# Exploring an antibody interface on ComFB

The starting design is an antibody Fv that sits mainly against the helices of competence protein ComFB, from an unclassified Oceanispirochaeta. All structures and binding outcomes here come from computation, not experiment.

Target: MTFIENYNLDEIKNEVKDVAYNELEKQLSSISDDDICKCTDCVQDMACYTLNQIKPRYTVSLLGSLFTKAETEVLIKDIETVVSMAIEKISQNPLHSKS

Starting design: VH: QVQLTESGPGLVAPSQSLSITCTVSGFVGLFLSSHWVRQPPGKGLEWLVVILLVGSTTYNSALKSRLSISKDNSKSQVFLKMNSLQTDDTAMYYCARGLSMAYWGQGTTLTVSS VL: DIELTQSPATLSVTPGDSVSLSCRASQSVGDDLHWYQQKSHESPRLLIKYASERMSGIPSRFSGSGSGTDFTLSINSVETEDFGMYFCQQDFGVPFTFGGGTKLEIK

Modelled complex:
Amino acid sequence: MTFIENYNLDEIKNEVKDVAYNELEKQLSSISDDDICKCTDCVQDMACYTLNQIKPRYTVSLLGSLFTKAETEVLIKDIETVVSMAIEKISQNPLHSKS
Amino acid sequence: QVQLTESGPGLVAPSQSLSITCTVSGFVGLFLSSHWVRQPPGKGLEWLVVILLVGSTTYNSALKSRLSISKDNSKSQVFLKMNSLQTDDTAMYYCARGLSMAYWGQGTTLTVSS
Amino acid sequence: DIELTQSPATLSVTPGDSVSLSCRASQSVGDDLHWYQQKSHESPRLLIKYASERMSGIPSRFSGSGSGTDFTLSINSVETEDFGMYFCQQDFGVPFTFGGGTKLEIK
């Protein structure tokens, strides 16, 4: 068994990841498919850009870590801003011709 | 070709409000964030505000209580409003497009004078 | 707010000299740093986006380098048309900010 398996390290989650993906899906669905590229490479680049801009929040699911209400509201607003920036930056310089 | 044209009042009295309009033409103009940037005479550039693709807005921290930005996509226009003008708000006001601001208008001069 | 500090404030050179302009961020901005030129009585012009990507139509004597907090705009063999103001700007985080500018002037 690996070190990861012995200590169940796959249980460590970044709490902001699902919020970021939900926001990315929401904003992309508001933009016509004809207006930007939504291929797998572009969407992955948008997601990566977004996650690299947001402070990660690691926790173990069994311990139950909670944001305060105020912290959650700030995080959601920050993610909204960063996702919009990621969509614009990746759409103006898509990398799919490189892949 | 993307073209940006600012239009505004030119001269206003202190305590009044500024309204300026940026009219945008060209394909890339509909899918880029829009900014307002000002430059006082002989001074550097001061970023004021952005409206992002999905309509989210963020403002210069020192000025946020006095600024608002909006857009009308059907007319390809972006609007800046600024309240409680003072003489140190005298500047050239530019609209710009894109997060890397690849597109700039020629600017419109605002003079705030009694 | 992320502060951008440009140095020197003024750079006096003879045409043909090579120069470097500095922009330092108060925190890491990754590669999200852009350079603008502004000639007298003109709108700013984007030269370099994302630290090192020269815009179409910008002469090859302009180049950008750096990442994180320290960025440089280099001009090899300055020409008379290059004199003016140079600004850096970050769009890594809101609010977006400009540096104070470097004036490139004839000696």
């Amino acid at each position: 068994m690996t070190f990861i398996e012995n200590y169940n390290l796959d249980e460590i989650k970044n709490e902001v990841k699902d919020v970021a993906y939900n926001e990315l899906e929401k904003q992309l669905s508001s933009i016509s498919d004809d207006d930007i590229c939504k291929c797998t490479d572009c969407v992955q680049d948008m997601a990566c850009y977004t996650l690299n801009q947001i402070k990660p929040r690691y926790t173990v699911s069994l311990l139950g870590s909670l944001f305060t209400k105020a912290e959650t509201e700030v995080l959601i607003k920050d993610i909204e801003t960063v996702v919009s920036m990621a969509i614009e930056k990746i759409s103006q310089n898509p990398l799919h011709s490189k892949s | 070709q993307v073209q940006l044209t600012e239009s505004g009042p030119g001269l206003v009295a202190p305590s009044q409000s500024l309204s300026i309009t940026c009219t945008v033409s060209g394909f890339v103009g509909l899918f880029l964030s829009s900014h307002w940037v000002r430059q006082p005479p002989g001074k550097g550039l001061e970023w004021l505000v952005v409206i992002l693709l999905v309509g989210s807005t963020t403002y210069n921290s020192a000025l946020k209580s006095r600024l608002s930005i909006s857009k009308d996509n059907s007319k390809s226009q972006v609007f800046l409003k600024m309240n409680s003008l003072q003489t140190d708000d005298t500047a050239m006001y530019y609209c710009a497009r894109g997060l890397s601001m690849a597109y700039w208008g020629q600017g419109t001069t605002l003079t705030v004078s009694s | 707010d992320i502060e951008l500090t440009q140095s020197p404030a003024t750079l006096s050179v003879t045409p043909g000299d090579s120069v470097s302009l500095s922009c330092r961020a108060s925190q890491s901005v990754g590669d999200d740093l852009h350079w603008y030129q502004q000639k007298s009585h003109e709108s700013p012009r984007l030269l370099i986006k994302y630290a090192s990507e020269r815009m179409s139509g910008i002469p090859s004597r302009f180049s950008g380098s750096g990442s994180g907090t320290d960025f440089t705009l280099s001009i090899n063999s300055v020409e008379t048309e290059d004199f003016g103001m140079y600004f850096c700007q970050q769009d890594f985080g809101v609010p977006f900010t400009f540096g104070g500018g470097t004036k490139l002037e004839i000696k």

Numbering is sequential along each chain. Antibody residues are marked VH or VL; all others belong to the target.

VH Ser33 and the VH Leu99 backbone hydrogen-bond to Glu88, while VL Asp32 and VL Asp91 form salt bridges with Lys89. VH Leu99 and VL Phe96 cover Met85, and CDR-H2 lies along Gln27, Glu80, Thr81 and Ser84. This design is the current lead until a variant surpasses it.

## VH p.Val54Tyr, VL p.Asp91Gln and VL p.Phe92Met

VH Val54 rests on Gln27, VL Asp91 pairs with Lys89, and VL Phe92 meets Gln53. What does replacing them do?

Prediction: Affinity falls sharply, and no reliable pose emerges. Glutamine cannot form the salt bridge, one possible cause among three mutations.

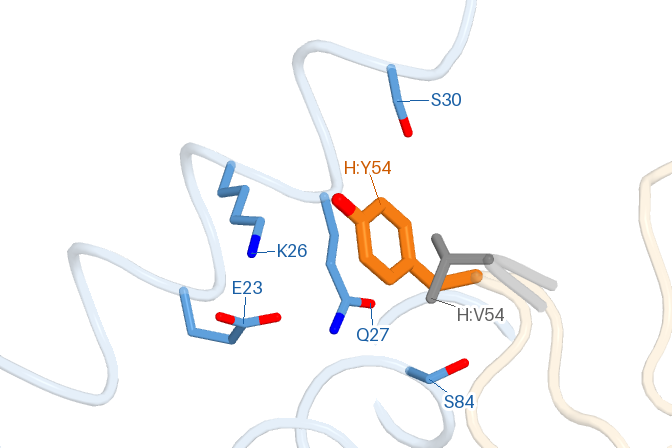
VH p.Val54Tyr near target Gln27 and Ser30, with old side chains gray, new ones orange and target residues blue. Only one of the repeated predictions is pictured each time, with dashes for its possible hydrogen bonds; a bond that most other predictions lack is treated as absent in the text.

## VH p.Leu32Gly, VL p.Asp32Asn and VL p.Phe92Tyr

VH Leu32 contacts Glu88 and Gln92, VL Asp32 bonds to Tyr49 and Lys89, and VL Phe92 meets Gln53. Are they replaceable?

Prediction: Affinity falls. VL Tyr92 keeps Gln53 and VL Asn32 keeps Tyr49, but VH Gly32 only grazes Glu88. Both Lys89 salt bridges disappear, plausibly the main cost.

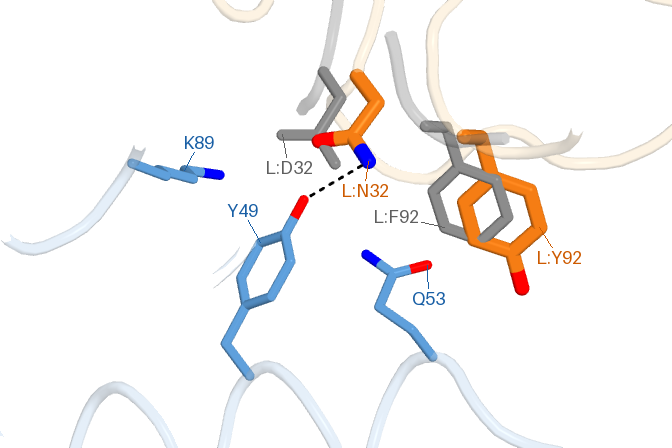
VL p.Asp32Asn and p.Phe92Tyr with target Tyr49, Gln53 and Lys89.

## VH p.Phe31Leu, p.Thr58Ser and p.Leu99Asn

VH Phe31 touches Asp35, VH Thr58 brushes Thr81, and VH Leu99 spans Met85, Glu88 and Lys89. How does this trio fare?

Prediction: Affinity drops steeply, leaving the pose uncertain. Polar asparagine may be a poor partner for greasy Met85.

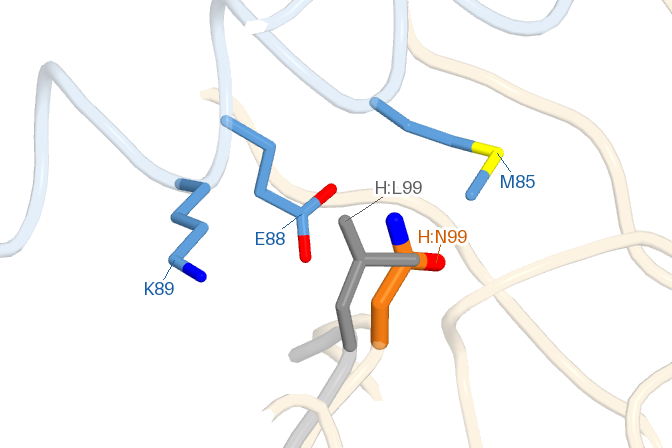
VH p.Leu99Asn with target Met85, Glu88 and Lys89.

## VH p.Leu32Pro, VH p.Ser33Asp and VL p.Glu53Asp

VH Leu32 and VH Ser33 both engage Glu88, while VL Glu53 skims Asn93. What happens when they change?

Prediction: Affinity falls a long way, with no dependable pose. Aspartate could repel Glu88, and proline could distort CDR-H1.

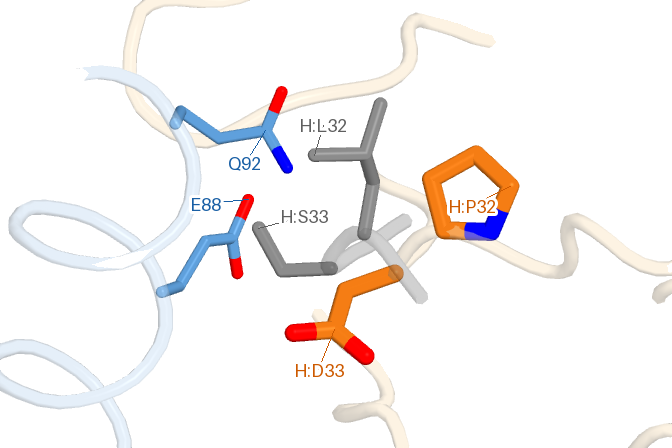
VH p.Leu32Pro and p.Ser33Asp, overlaid on the earlier pose, near target Glu88 and Gln92.

## VH p.Ser56Ile and VL p.Phe92Leu

VH Ser56 hydrogen-bonds to Glu80, and VL Phe92 leans on Gln53. Do aliphatic side chains suit these spots?

Prediction: Affinity rises, making this the current lead. VH Ile56 packs against Glu80, and VL Leu92 retains Gln53. VH Leu52 also reaches Met85, and VL Lys49 bonds to Asn93. Extra packing may outweigh the lost hydrogen bond, though neither mutation is tested alone.

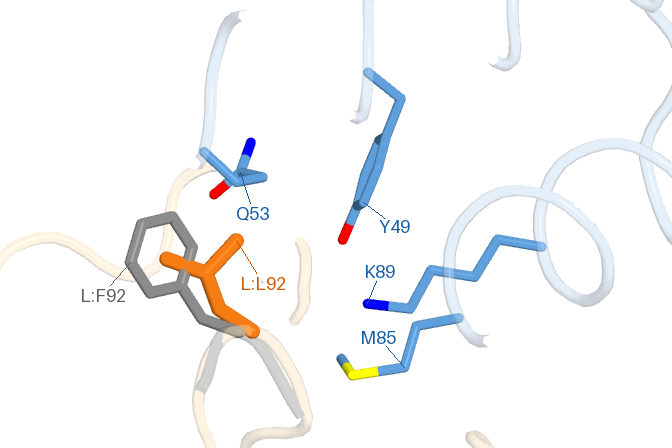
VL p.Phe92Leu with target Tyr49, Gln53, Met85 and Lys89.

## VH p.Ser33Lys, p.Leu53Tyr and p.Val54Leu

VH Ser33 holds Glu88, VH Leu53 now touches Ile87, and VH Val54 meets Gln27. Is there room for larger residues?

Prediction: Affinity plunges, and the model finds no convincing pose. Lysine complements Glu88 in charge, but may not fit where serine does.

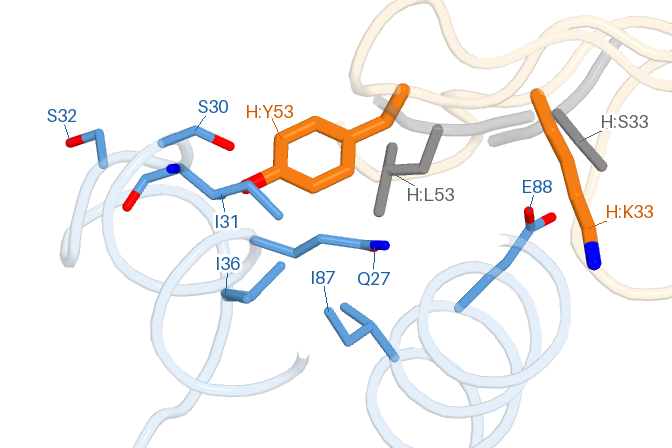
VH p.Leu53Tyr and p.Ser33Lys, overlaid on the earlier pose, near target Ile87 and Glu88.

## VH p.Thr58Tyr and VL p.Asp32Leu

VH Thr58 hardly reaches Thr81, whereas VL Asp32 bonds to Tyr49 and Lys89. What follows from swapping both?

Prediction: Affinity falls heavily. VH Tyr58 gains packing and a hydrogen bond at Thr81, but VL Leu32 makes only glancing contacts. Losing a charged partner for Lys89 probably outweighs that gain.

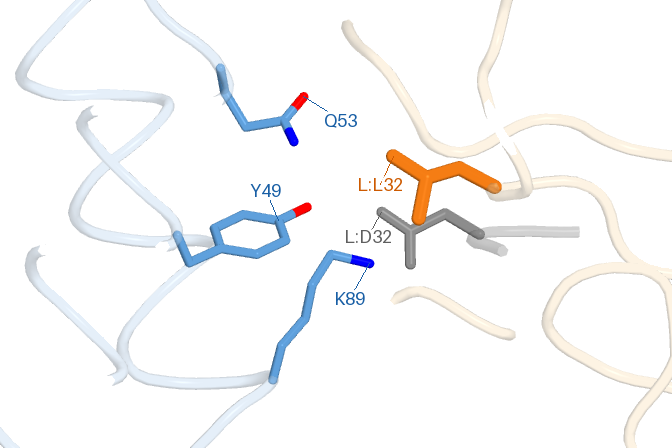
VL p.Asp32Leu with target Tyr49, Gln53 and Lys89.

## VH p.Leu32Phe, VH p.Leu52Val and VL p.Asp91Lys

VH Leu32 meets Glu88 and Gln92, VH Leu52 covers Thr81, Ser84 and Met85, and VL Asp91 pairs with Lys89. How do the substitutes compare?

Prediction: A large fall in affinity comes without a trustworthy pose. Placing a positive charge opposite Lys89 is a likely contributor.

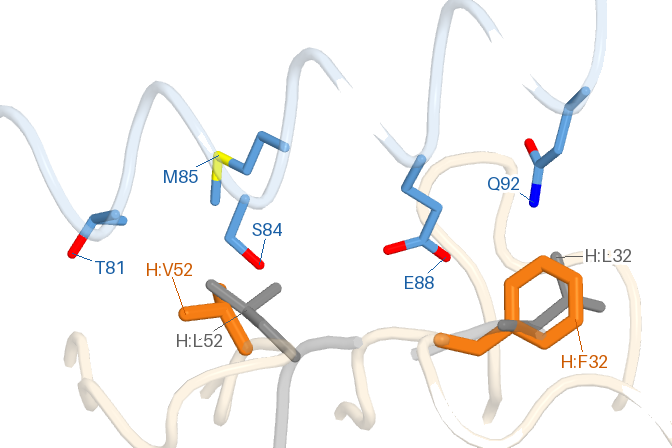
VH p.Leu52Val and p.Leu32Phe near target Met85, Glu88 and Gln92.

## VH p.Leu52Ser and VL p.Phe96Lys

VH Leu52 and VL Phe96 both press against Met85. Can polar residues take over?

Prediction: Affinity drops markedly. VH Ser52 barely reaches Ser84, and VL Lys96 only skims Met85, suggesting that the methionine needs hydrophobic cover.

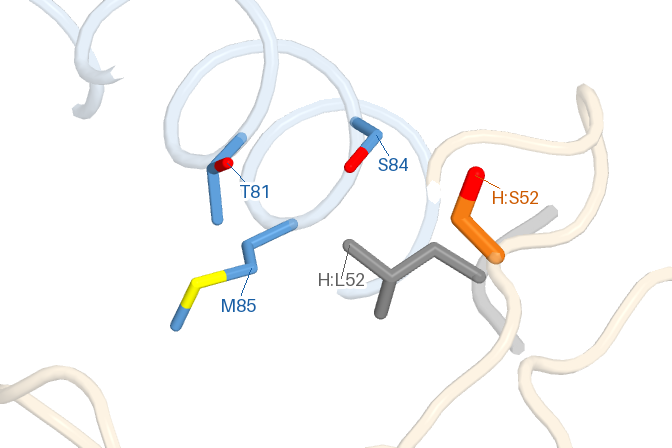
VH p.Leu52Ser with target Thr81, Ser84 and Met85.

## VH p.Leu52Phe, VH p.Val54Leu and VL p.Leu92Tyr

VH Leu52 lies across Thr81, Ser84 and Met85, VH Val54 touches Gln27, and VL Leu92 meets Gln53. What does added bulk do?

Prediction: Affinity rises, and all three mutations pass into the current lead. VH Phe52 covers Ser84 and Met85, VH Leu54 extends to Ser30 and Ile31, and VL Tyr92 adds a backbone hydrogen bond to Gln53. VH Phe31 shifts from Asp35 toward Ser91 and Gln92. Broader packing may explain the gain, but VH Leu54 and VL Tyr92 each appeared in unsuccessful variants, so context seems to matter.

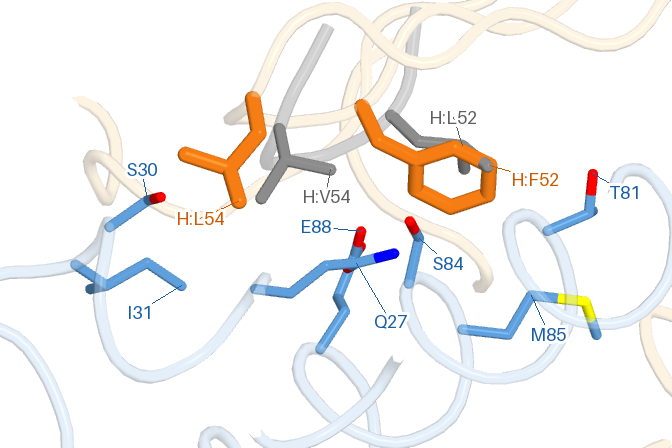
VH p.Leu52Phe and p.Val54Leu with target Gln27, Ser30, Ile31, Ser84 and Met85.

## VH p.Leu99Arg and VL p.Phe96Met

VH Leu99 spans Met85, Glu88 and Lys89, and VL Phe96 shares Met85. Do flexible side chains serve here?

Prediction: Affinity declines. VH Arg99 adds hydrogen bonds to Tyr49 and the Met85 backbone but stops packing on Lys89, while VL Met96 finds no lasting contact. The new bonds apparently fail to repay the lost packing.

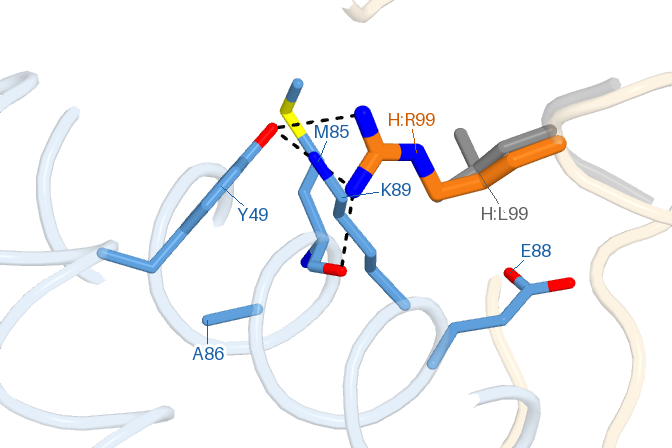
VH p.Leu99Arg with target Tyr49, Met85, Glu88 and Lys89.

## VH p.Ser33Arg, VH p.Gly98His and VL p.Tyr92Thr

VH Ser33 bonds to Glu88, VH Gly98 brushes it, and VL Tyr92 holds Gln53. How does this combination behave?

Prediction: Affinity falls substantially, even though VH Arg33 forms a salt bridge with Glu88. VH His98 just grazes Gln92, and VL Thr92 largely releases Gln53. That loss, or crowding around Glu88, could be responsible.

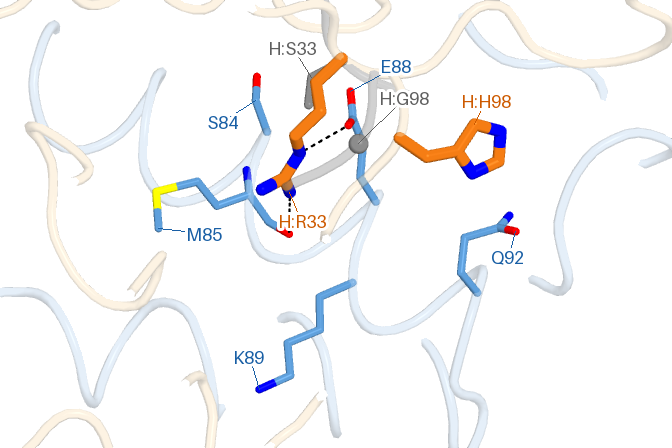
VH p.Ser33Arg and p.Gly98His with target Met85, Glu88 and Gln92.

## VH p.Phe52Gln and VL p.Asp32Tyr

VH Phe52 covers Ser84 and Met85, and VL Asp32 pairs with Lys89. What comes of exchanging them?

Prediction: The fall in affinity is steep. VH Gln52 keeps only Ser84, and VL Tyr32 packs against Tyr49 and Lys89 without a salt bridge. Both losses probably count.

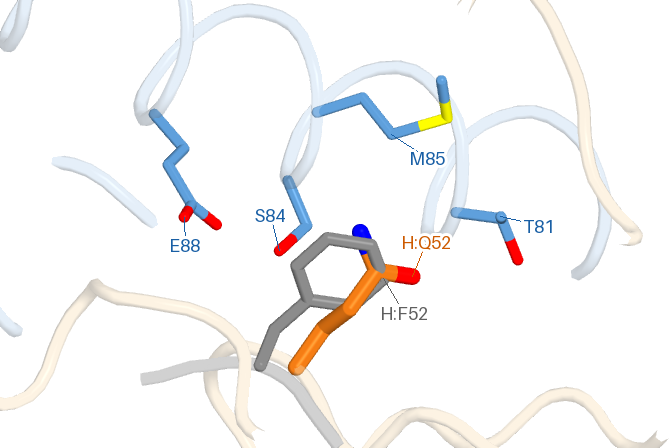
VH p.Phe52Gln with target Thr81, Ser84 and Met85.

## VH p.Phe31His, p.Phe52Gln and p.Thr57Gly

VH Phe31 contacts Ile36, Ser91 and Gln92, VH Phe52 covers Ser84 and Met85, and the VH Thr57 backbone bonds to Lys77. Are these mutations tolerated?

Prediction: Affinity sinks far below the current lead's. VH His31 and VH Gln52 hydrogen-bond to Ser91 and Ser84, respectively, but VH Gly57 loses Lys77. Glutamine again misses Met85, a plausible shared weakness.

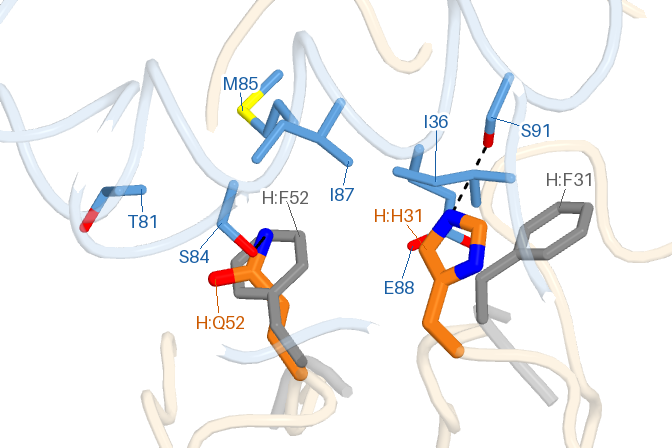
VH p.Phe31His and p.Phe52Gln with target Ile36, Ser84, Met85 and Ser91.

## VH p.Leu32Tyr and p.Phe52Leu

VH Leu32 touches Gln92, and VH Phe52 covers Ser84 and Met85. What if the aromatic ring trades positions?

Prediction: Affinity falls. VH Tyr32 engages Glu88, while VH Leu52 contacts Thr81 and Ser84 but misses Met85. Phenylalanine may cover that methionine more dependably, although the tyrosine could also contribute to the fall.

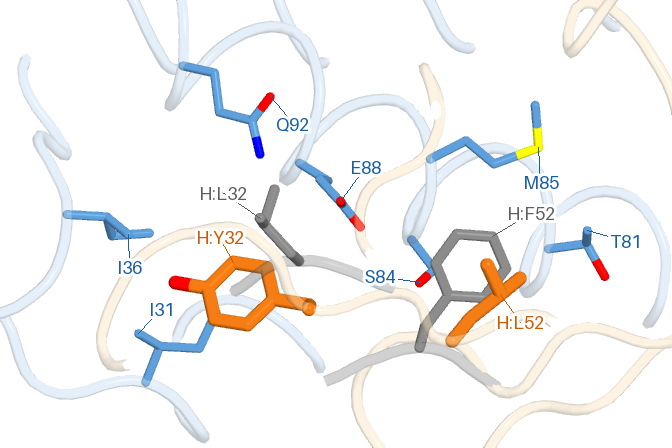
VH p.Phe52Leu and p.Leu32Tyr with target Ser84, Met85, Glu88 and Gln92.

## The final design

The best design carries VH p.Leu52Phe, p.Val54Leu and p.Ser56Ile, plus VL p.Phe92Tyr. Its predicted affinity is far above the starting design's, and its interface is modelled with confidence.

Final design: VH: QVQLTESGPGLVAPSQSLSITCTVSGFVGLFLSSHWVRQPPGKGLEWLVVIFLLGITTYNSALKSRLSISKDNSKSQVFLKMNSLQTDDTAMYYCARGLSMAYWGQGTTLTVSS VL: DIELTQSPATLSVTPGDSVSLSCRASQSVGDDLHWYQQKSHESPRLLIKYASERMSGIPSRFSGSGSGTDFTLSINSVETEDFGMYFCQQDYGVPFTFGGGTKLEIK

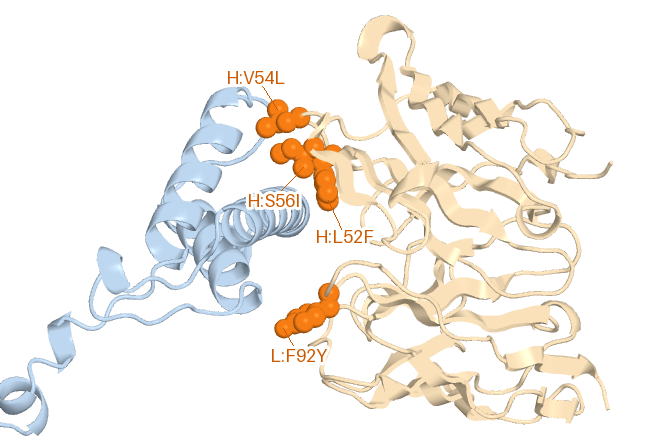
The final complex, with the target pale blue, the binder pale orange and changed side chains as orange spheres.

## What ComFB wants from a binder

Because mutations came in groups, individual preferences remain inferences. The predictions favor hydrophobic cover for Met85, supplied by VH Phe52, VH Leu99 and VL Phe96. They favor acidic partners for Lys89 at VL Asp32 and VL Asp91, and a small hydrogen-bonding residue, VH Ser33, beside Glu88.

Around that core, they favor aliphatic VH Leu54 and VH Ile56 against Gln27, Ile31 and Glu80, and a sizeable residue such as VL Tyr92 against Gln53. They argue against removing either aspartate, putting a charge at VH position 33, or trading the packing on Met85 for polar contacts.